# Nanobody replacements against a bacteriophage protein

The target is a bacteriophage protein from Enterobacterales.

Target sequence: MEMIVRKKPAFTELYQTGVLTRIVAVKIADRDGWRLFGFWRDKDIGVYVEAARGGVREWSGLDYLANFCGSCGISRWEVHSKVEQKSPK

Starting nanobody, numbered sequentially along the chain: DVQLVESGGGVVQPGGSLRLSCVASGYVSSIYITGWYRQAPGKEREKVAHIFSDGITYYADSAKGRFTISRDESKNTVYLQMNSLRPEDTAAYYCRALLLVNIEFYWGQGTLVTVSS

Backbone model:
């Protein structure tokens, strides 16, 4: 899967026009923080929200992420926290 | 780590059916998407279908109506049922797992499907 970044206006447009499916918040593995991305409906592409200065935007808390999603009109999104590192069978 | 082993490939006549299997092992609870990809000789690898961890599916246009992706959680296995096979379906078929944390990808070694005309 190719991963790209888009600033808020472009990310919002991709969501609102139905290009993005599945909006997911992913916990950052080595610190407190979150990233938000969406899957492109018809392509093997994932889209991160881009920070104003470039790079992947991070949020320090889910409350801030919820405010961001609300400002984009995103009413349904998933939260994926830390993945269990050991679950051997 | 996640390991994927495909099976079920073979030689089949046009109009025939095959079921591919992708068995996942290791830390399988982390898998968010499992997908099937194929690569015909001289062509680029292309997505065929995928299934999310919650069971929602996606199919490429070439697969719609003929192929079905499904999952058996008790066996950590994802299937691709291929019906009405055509010579253009001849390819190596690969399973891919996507783990959402750090966007990690794991590939199987592939299984060969040949549809003889």
């Amino acid at each position: 899967m190719e991963m790209i970044v888009r600033k808020k206006p472009a990310f919002t447009e991709l969501y609102q026009t139905g290009v993005l499916t599945r909006i997911v918040a992913v916990k950052i593995a080595d610190r407190d923080g979150w990233r938000l991305f969406g899957f492109w409906r018809d392509k093997d592409i994932g889209v991160y929200v881009e920070a104003a200065r470039g790079g992947v935007r991070e949020w320090s808390g889910l409350d801030y992420l919820a405010n961001f999603c609300g400002s984009c009109g995103i009413s349904r999104w998933e939260v994926h926290s830390k993945v269990e590192q050991k679950s051997p069978k | 780590d996640v390991q994927l082993v495909e099976s079920g490939g073979g030689v089949v006549q046009p109009g025939g059916s095959l079921r591919l299997s992708c068995v996942a092992s290791g830390y399988v609870s982390s898998i968010y998407i499992t997908g099937w990809y194929r690569q015909a000789p001289g062509k680029e690898r292309e997505k065929v279908a995928h299934i999310f961890s919650d069971g929602i599916t996606y199919y490429a246009d070439s697969a719609k109506g003929r192929f079905t992706i499904s999952r058996d959680e008790s066996k950590n296995t994802v299937y691709l049922q291929m019906n009405s096979l055509r010579p253009e379906d001849t390819a190596a078929y690969y399973c891919r797992a996507l783990l959402l944390v750090n966007i990690e990808f794991y590939w199987g070694q592939g299984t060969l499907v040949t549809v003889s005309s």

All structures and binding outcomes here are computer predictions from a model's assessment of the interface, not measurements.

## p.Tyr27Phe/p.Asp54Leu

What happens when binder Tyr27 in CDR1 becomes phenylalanine and Asp54 in CDR2 becomes leucine?

Prediction: Binding is expected to be much weaker than for the starting design, which remains the baseline. Originally, Tyr27 rests against target Lys86 and Asp54 forms a salt bridge with target Arg22. The mutant cannot be placed reliably on the target. Leucine cannot keep the charge pair, a plausible cause, though the lost tyrosine hydroxyl may also matter.

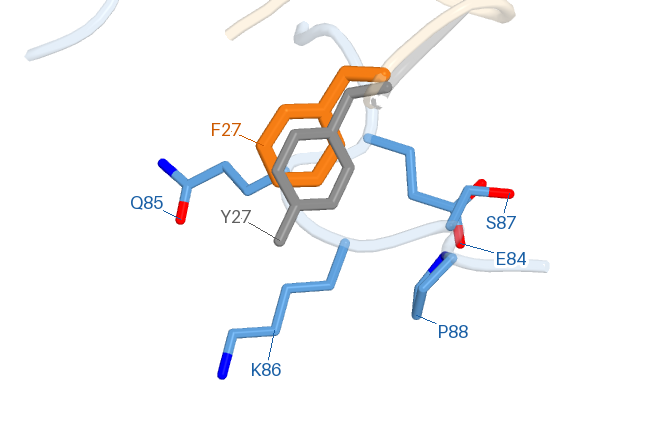
Binder p.Tyr27Phe overlaid on the earlier pose near target Glu84 to Pro88, with the old side chain gray, the new one orange and target residues blue. The close-ups each come from a single predicted structure, whose polar contacts are dashed; a bond that most other predictions lack is treated as absent in the text.

## p.Tyr32Ser/p.Ile56Phe

How does the binder fare with serine at CDR1 position 32 and phenylalanine at CDR2 position 56?

Prediction: Computed binding is reduced, and the mutant's position is uncertain. In the baseline, Tyr32 touches target Phe39 and His80 and hydrogen-bonds to Glu78, while Ile56 meets target Arg22. Serine probably lacks the reach to replace tyrosine, and phenylalanine may fit poorly beside the arginine.

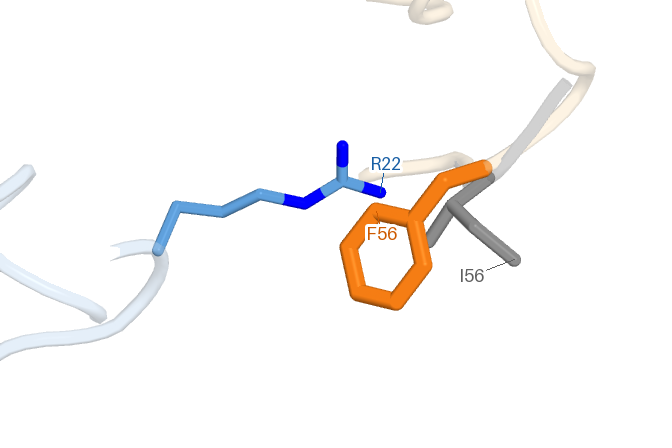
Binder p.Ile56Phe overlaid on the earlier pose beside target Arg22.

## p.Leu99Asp/p.Glu104Lys

What follows from adding a negative charge at binder position 99 and reversing the charge at 104, both in CDR3?

Prediction: Modelled binding is stronger, and this mutant becomes the baseline. Neither original residue has a steady target contact; afterward, Asp99 only grazes target Tyr48 and Lys104 still has none. The binder shifts, moving its Tyr32 from target Phe39 and His80 onto Val24 and Phe37. Contacts at the replaced positions do not explain the gain.

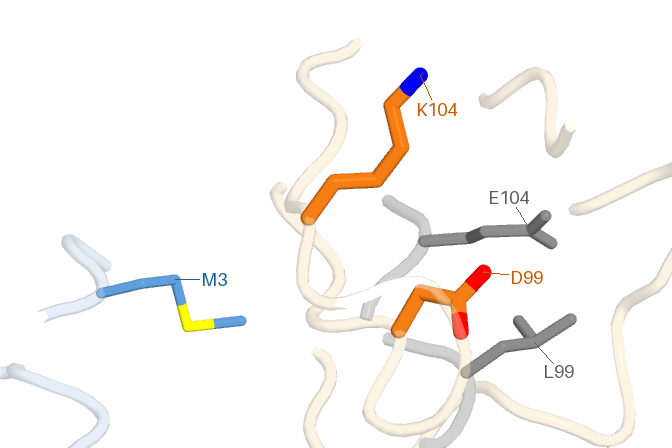
Binder p.Leu99Asp/p.Glu104Lys with target Met3.

## p.Phe52Gln/p.Leu100Phe/p.Phe105Met

What if the binder gives up aromatic rings at 52 in CDR2 and 105 in CDR3, and gains one at 100?

Prediction: This is expected to be a far weaker binder, with no dependable bound arrangement. Baseline Leu100 nestles against target Val24, Val26 and Phe37, where a ring may be too bulky. Polar glutamine may also sacrifice the packing of binder Phe52 against target Arg22 and Phe39. Binder Phe105, which only brushes target Met1 and Glu2, has less to lose.

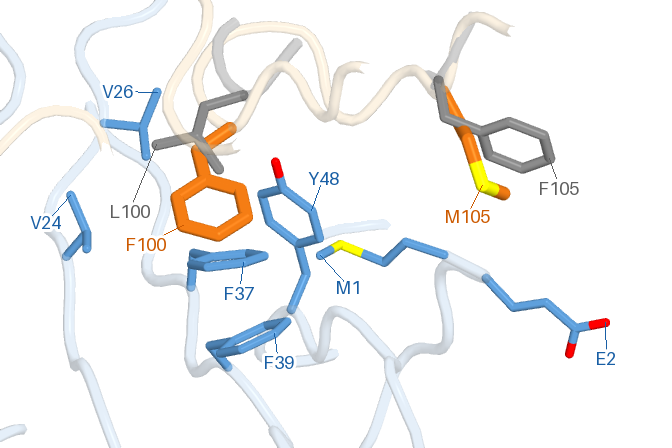
Binder p.Leu100Phe/p.Phe105Met overlaid on the earlier pose near target Met1, Val26 and Phe37.

## p.Tyr27Phe/p.Leu100Phe/p.Val101Phe

What does phenylalanine do at binder positions 27, 100 and 101 together?

Prediction: It is expected to reduce affinity sharply, and no clear docking emerges. In the baseline, Tyr27 meets target Glu84, and Val101 touches target Ala29. The backbones of binder Leu100 and Val101 hydrogen-bond to target Tyr48 and Arg35, respectively. Adjacent rings could crowd this closely held stretch of CDR3.

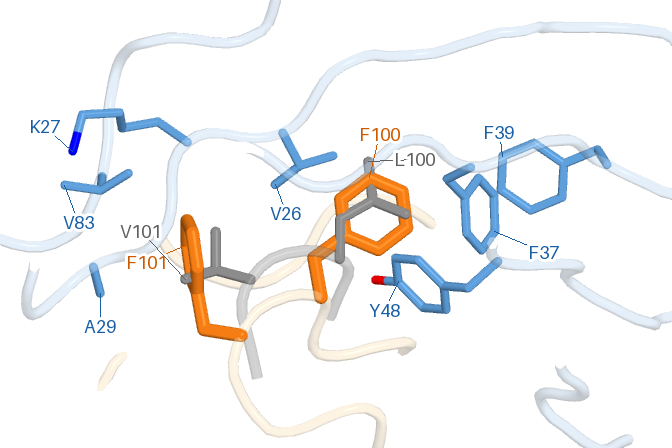
Binder p.Leu100Phe/p.Val101Phe near target Val26, Ala29, Phe37 and Tyr48.

## p.Val101Ala

How does trimming binder Val101 to alanine affect the design?

Prediction: Computed binding is weaker. Alanine keeps the contacts with target Ala29 and Arg35 and adds a backbone hydrogen bond to Ala29. However, the binder shifts, and its Tyr32 loses target Val24, Phe37 and Glu78. These distant losses may outweigh the new contacts.

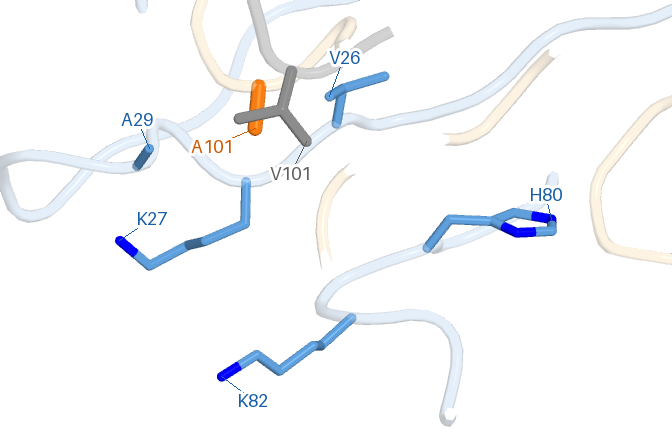
Binder p.Val101Ala near target Val26, Lys27 and Ala29.

## p.Leu98Val/p.Leu100Tyr

What comes of shortening binder Leu98 to valine while enlarging Leu100 to tyrosine?

Prediction: Modelled binding is greatly reduced, leaving the mutant's placement unresolved. Baseline Leu98 lies against target Met1, Met3 and Phe37, and Leu100 shares that phenylalanine. Valine may fall short, while tyrosine brings bulk and a hydroxyl to a nonpolar patch. Their effects cannot be separated here.

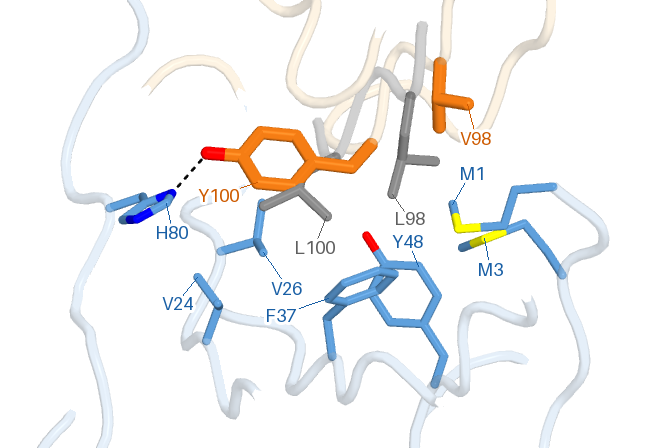
Binder p.Leu98Val/p.Leu100Tyr near target Met1, Met3, Val26 and Phe37.

## p.Arg96Gly/p.Ile103Leu

What happens in CDR3 when binder Arg96 becomes glycine and Ile103 becomes leucine?

Prediction: The pair is expected to enhance affinity greatly, and both replacements enter the baseline. Glycine gives up arginine's salt bridge with target Asp44 and its contacts with Met1. Leucine retains target Arg35, Tyr48 and Val56 but loses Met3, and binder Val101 loses its hydrogen bond to target Arg35. Such losses do not explain the gain; perhaps glycine lets the loop settle with less strain.

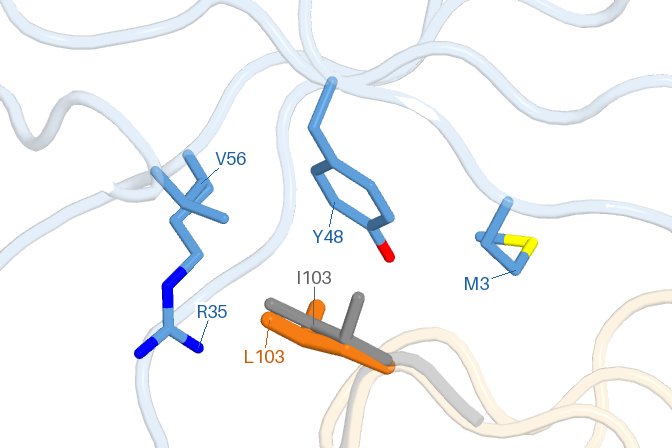
Binder p.Ile103Leu among target Met3, Arg35, Tyr48 and Val56.

## p.Ile33Leu/p.Leu100Arg

How does the binder respond to leucine at 33 in CDR1 and arginine at 100 in CDR3?

Prediction: Computed binding is much weaker, without a trustworthy complex. Baseline Ile33 contacts target Phe39, and Leu100 contacts target Val26 and Phe37. Burying a charge against these hydrophobic residues is probably costly, although altered branching at 33 could contribute.

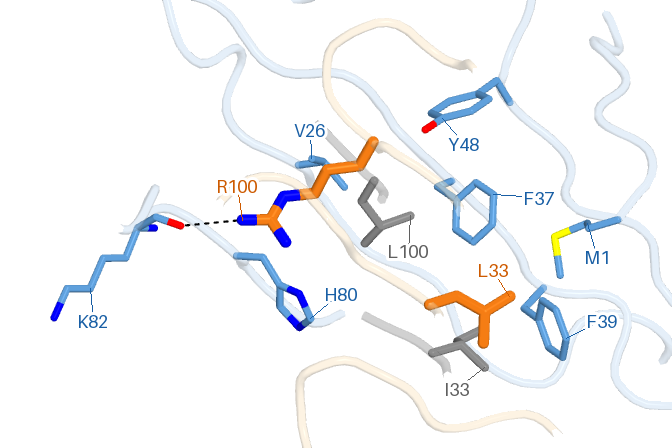
Binder p.Ile33Leu/p.Leu100Arg near target Val26, Phe37 and Phe39.

## p.Tyr27Trp/p.Asp54Ser

What is the effect of tryptophan at binder position 27 with serine at 54?

Prediction: Affinity is expected to fall steeply, and the bound orientation is unclear. Baseline Tyr27 lies along target Glu84, Gln85 and Lys86. Binder Asp54 pairs with target Arg22, despite the like charge of target Glu78 nearby. Serine, like leucine earlier, cannot form that salt bridge, but both mutants also alter position 27.

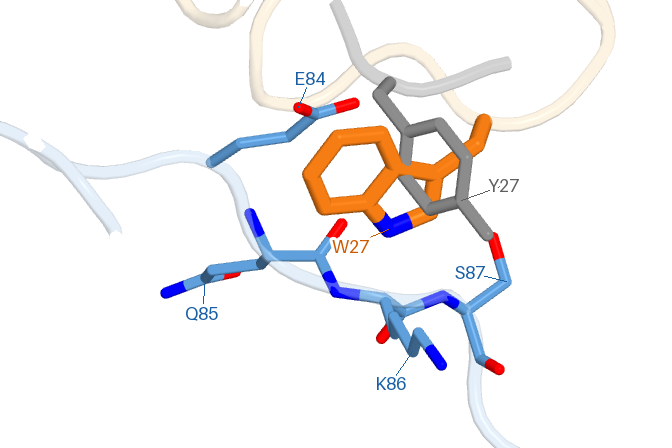
Binder p.Tyr27Trp overlaid on the earlier pose along target Glu84 to Ser87.

## p.Ile56Phe/p.Phe105Leu

What if binder Ile56 becomes aromatic and Phe105 becomes aliphatic?

Prediction: The mutant is far inferior by the computed score and finds no convincing position. Baseline Ile56 only skims target Arg22, and Phe105 leans on target Met1. A ring at 56 might disturb the neighboring salt bridge, but these modest contacts leave the size of the loss unexplained.

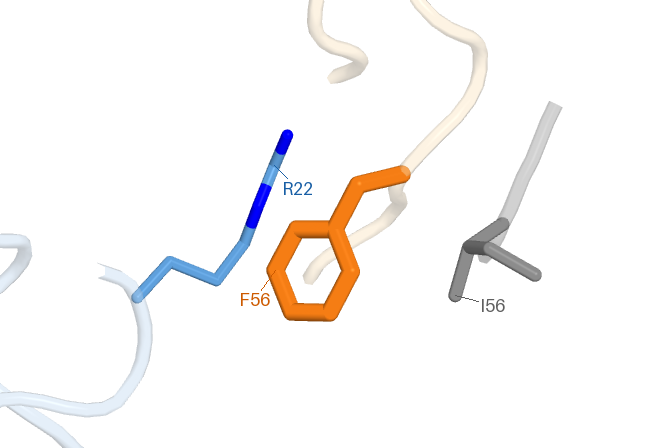
Binder p.Ile56Phe beside target Arg22.

## p.Leu103Ile

What does restoring isoleucine at binder position 103 do, with Gly96 retained?

Prediction: Modelled binding is improved, giving a new baseline. The side chain still touches target Arg35, Tyr48 and Val56, but binder Val101 regains its backbone hydrogen bond to target Arg35, and binder Ser29 gains one to target Glu84. Isoleucine's branching near the backbone may shape CDR3 more favorably. The reversal also points to p.Arg96Gly as the source of the earlier large gain.

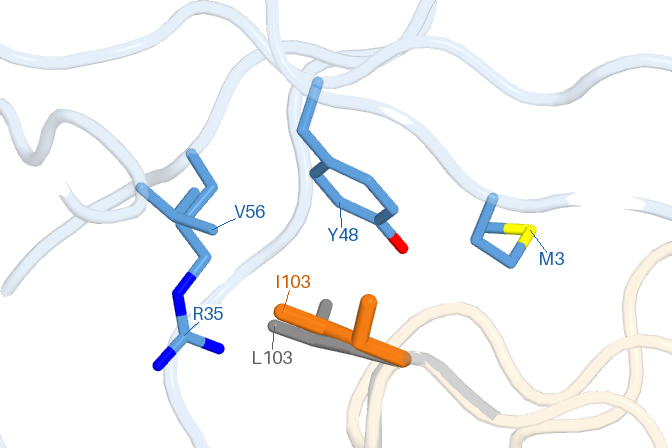
Binder p.Leu103Ile among target Met3, Arg35, Tyr48 and Val56.

## p.Ile33Val/p.Ile56Val/p.Phe105Val

How does the binder fare with a smaller valine in each CDR, at 33, 56 and 105?

Prediction: It is expected to be a weaker binder. Val33 keeps target Met1 and Phe39, Val56 still grazes target Arg22, and Val105 reaches target Glu2 as well as Met1. With local contacts preserved, the cost may lie elsewhere, as binder Ser29 loses its hold on target Glu84.

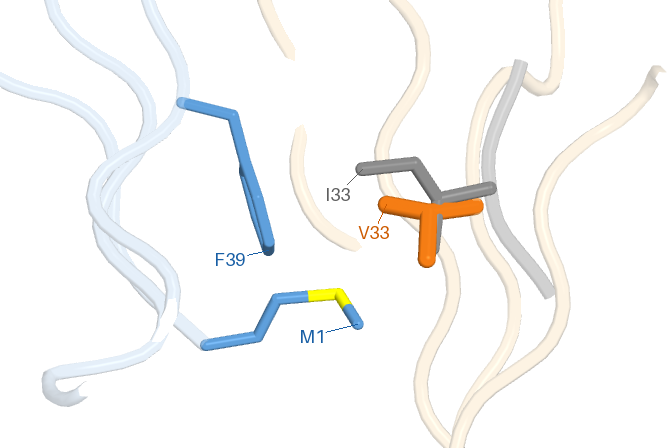
Binder p.Ile33Val with target Met1 and Phe39.

## p.Phe52Trp

What happens when binder Phe52 in CDR2 grows to tryptophan?

Prediction: Computed binding is reduced. Either ring lies against target Arg22 and Phe39. Binder Tyr32 trades target Phe37 for His80, and binder Ser29 loses its hydrogen bonds to target Glu84. In this setting, the larger ring seems to rearrange the interface without finding new partners itself.

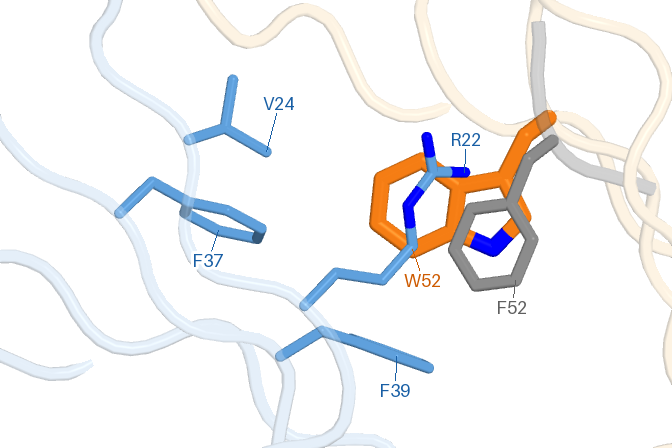
Binder p.Phe52Trp near target Arg22, Val24, Phe37 and Phe39.

## p.Val28Thr

What follows from replacing binder Val28 in CDR1 with similarly shaped but polar threonine?

Prediction: Modelled binding is essentially unchanged, and the baseline stays. Valine's backbone hydrogen-bonds to target Glu84, whereas threonine has no lasting contact. Binder Tyr27 and Ser29 also lose contacts with that glutamate, suggesting that it contributes little and cannot alone explain the preceding losses.

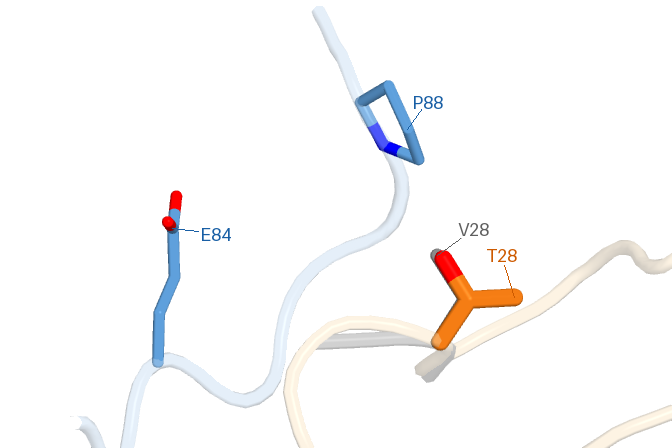
Binder p.Val28Thr near target Glu84 and Pro88.

## p.Phe105Ile

How does isoleucine compare with phenylalanine at binder position 105?

Prediction: Expected affinity is about the same, so the baseline keeps phenylalanine. Isoleucine extends the contact from target Met1 to Glu2 and Met3, and binder framework residues Tyr37 and Trp107 now reach target Met1. A branched aliphatic side chain appears to fit here, but extra contacts bring no clear benefit.

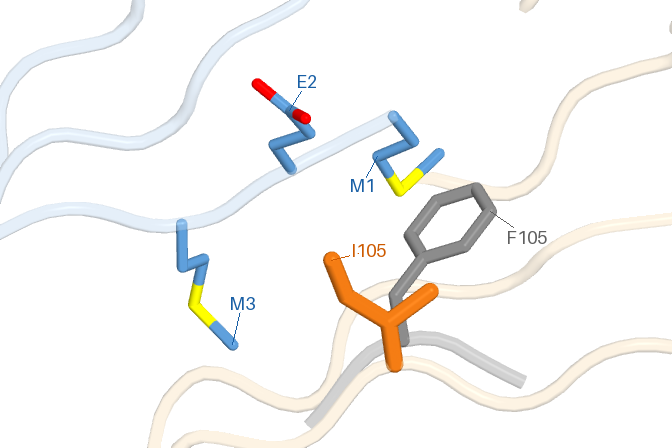
Binder p.Phe105Ile beside target Met1, Glu2 and Met3.

## p.Val28Thr/p.Phe52Trp/p.Phe105Ile

What happens when the binder carries Thr28, Trp52 and Ile105 at once?

Prediction: Computed binding is stronger, and all three join the baseline. Trp52 now reaches target Val24 and His80 in addition to Arg22 and Phe39. Ile105 again spans target Met1 to Met3, while Thr28 lets go of target Glu84. None helps alone, so the benefit depends on combination; possibly the other replacements let tryptophan settle against a broader surface.

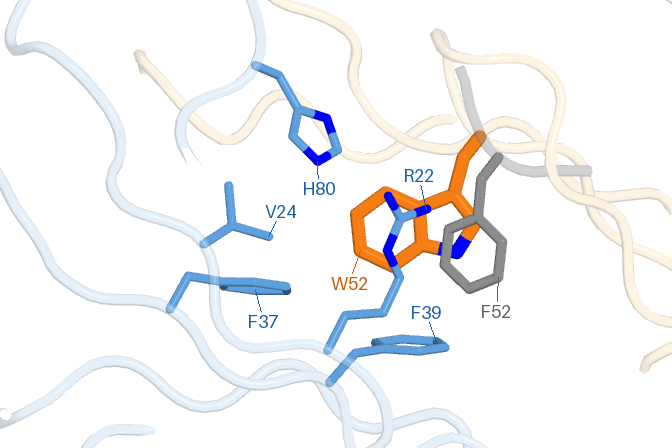
Binder p.Phe52Trp near target Arg22, Val24, Phe39 and His80.

## p.Tyr58Phe

What does removing the hydroxyl from binder Tyr58 in CDR2 do?

Prediction: Modelled binding is effectively unchanged, and the baseline retains tyrosine. Both rings rest against Arg41 in a target helix, suggesting that the hydroxyl is dispensable for this contact.

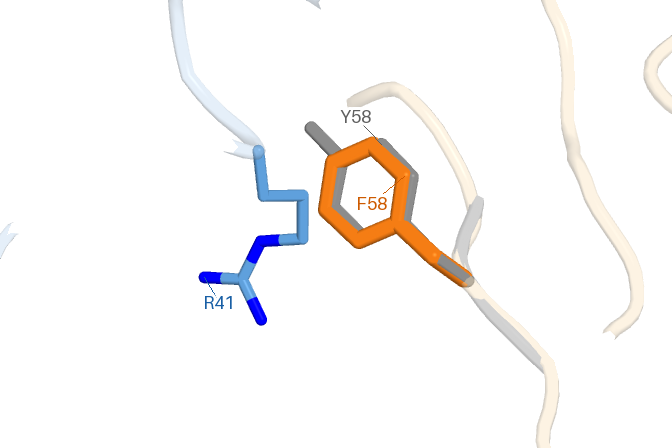
Binder p.Tyr58Phe beside target Arg41.

## p.Tyr58Gln/p.Leu98Val/p.Val101Tyr

How does the binder fare with glutamine at 58, valine at 98 and tyrosine at 101?

Prediction: These replacements are expected to reduce affinity greatly. Gln58 still meets target Arg41, and Val98 touches target Met3 as well as Met1. Tyr101 leaves target Ala29 for Val26, Lys27 and Lys82, while binder Tyr32, Ile33 and His50 lose target Val24, Phe39 and Arg41, respectively. The bulky tyrosine may pry those contacts apart, though its effect is not isolated.

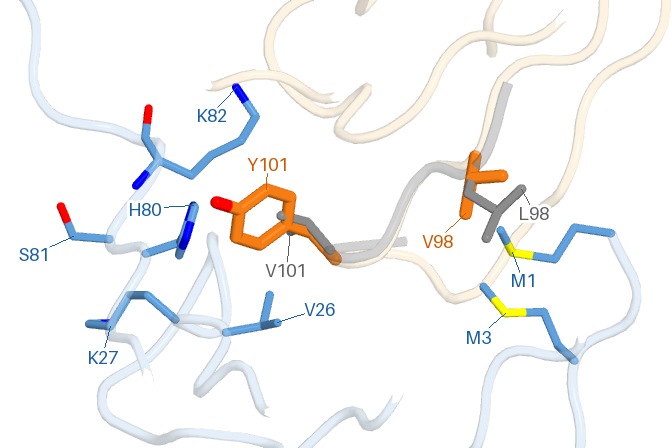
Binder p.Leu98Val/p.Val101Tyr near target Met1, Met3, Val26, Lys27 and Lys82.

## What does this target want from a binder?

The best design carries p.Val28Thr/p.Phe52Trp/p.Arg96Gly/p.Leu99Asp/p.Glu104Lys/p.Phe105Ile. Its predicted binding is much stronger than the starting nanobody's, and its interface is modelled with confidence.

Final sequence: DVQLVESGGGVVQPGGSLRLSCVASGYTSSIYITGWYRQAPGKEREKVAHIWSDGITYYADSAKGRFTISRDESKNTVYLQMNSLRPEDTAAYYCGALDLVNIKIYWGQGTLVTVSS

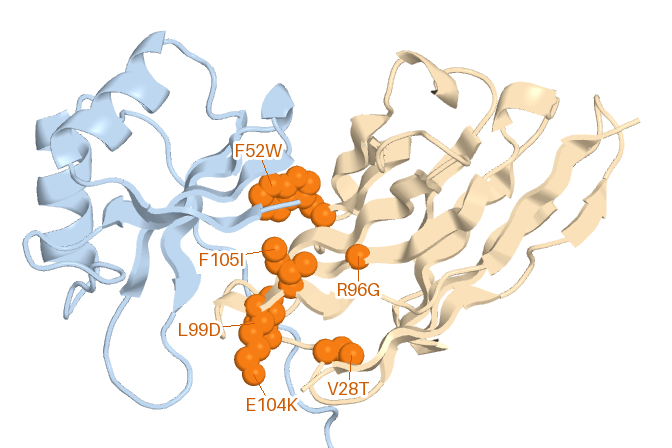
The final complex, with the target pale blue, the binder pale orange and side chains that differ from the start as orange spheres.

The predictions favor aliphatic side chains along the binder's CDR3: Leu100 against target Val26 and Phe37, Val101 against target Ala29, Ile103 against target Met3, Arg35, Tyr48 and Val56, and Leu98 and Ile105 at the start of the target chain. Backbone hydrogen bonds to target Tyr48 and Arg35 accompany this packing. Binder Gly96 and the Asp99/Lys104 pair are also favored, apparently indirectly.

Elsewhere, the favored binder covers target Val24, Phe39 and His80 with aromatic Tyr32 and Trp52 and aliphatic Ile33, although tryptophan helps only in the combination with Thr28 and Ile105. Either tyrosine or phenylalanine at 58 suits target Arg41. Salt bridges join binder Asp54 to target Arg22 and binder Lys47 to target Asp44, which also hydrogen-bonds to binder Tyr37.

The predictions disfavor binders with an aromatic or arginine at 100, alanine or an aromatic at 101, valine at 98, phenylalanine at 56, serine at 32, or no aspartate at 54. Apart from alanine at 101, these all come with other replacements, so their individual costs remain uncertain.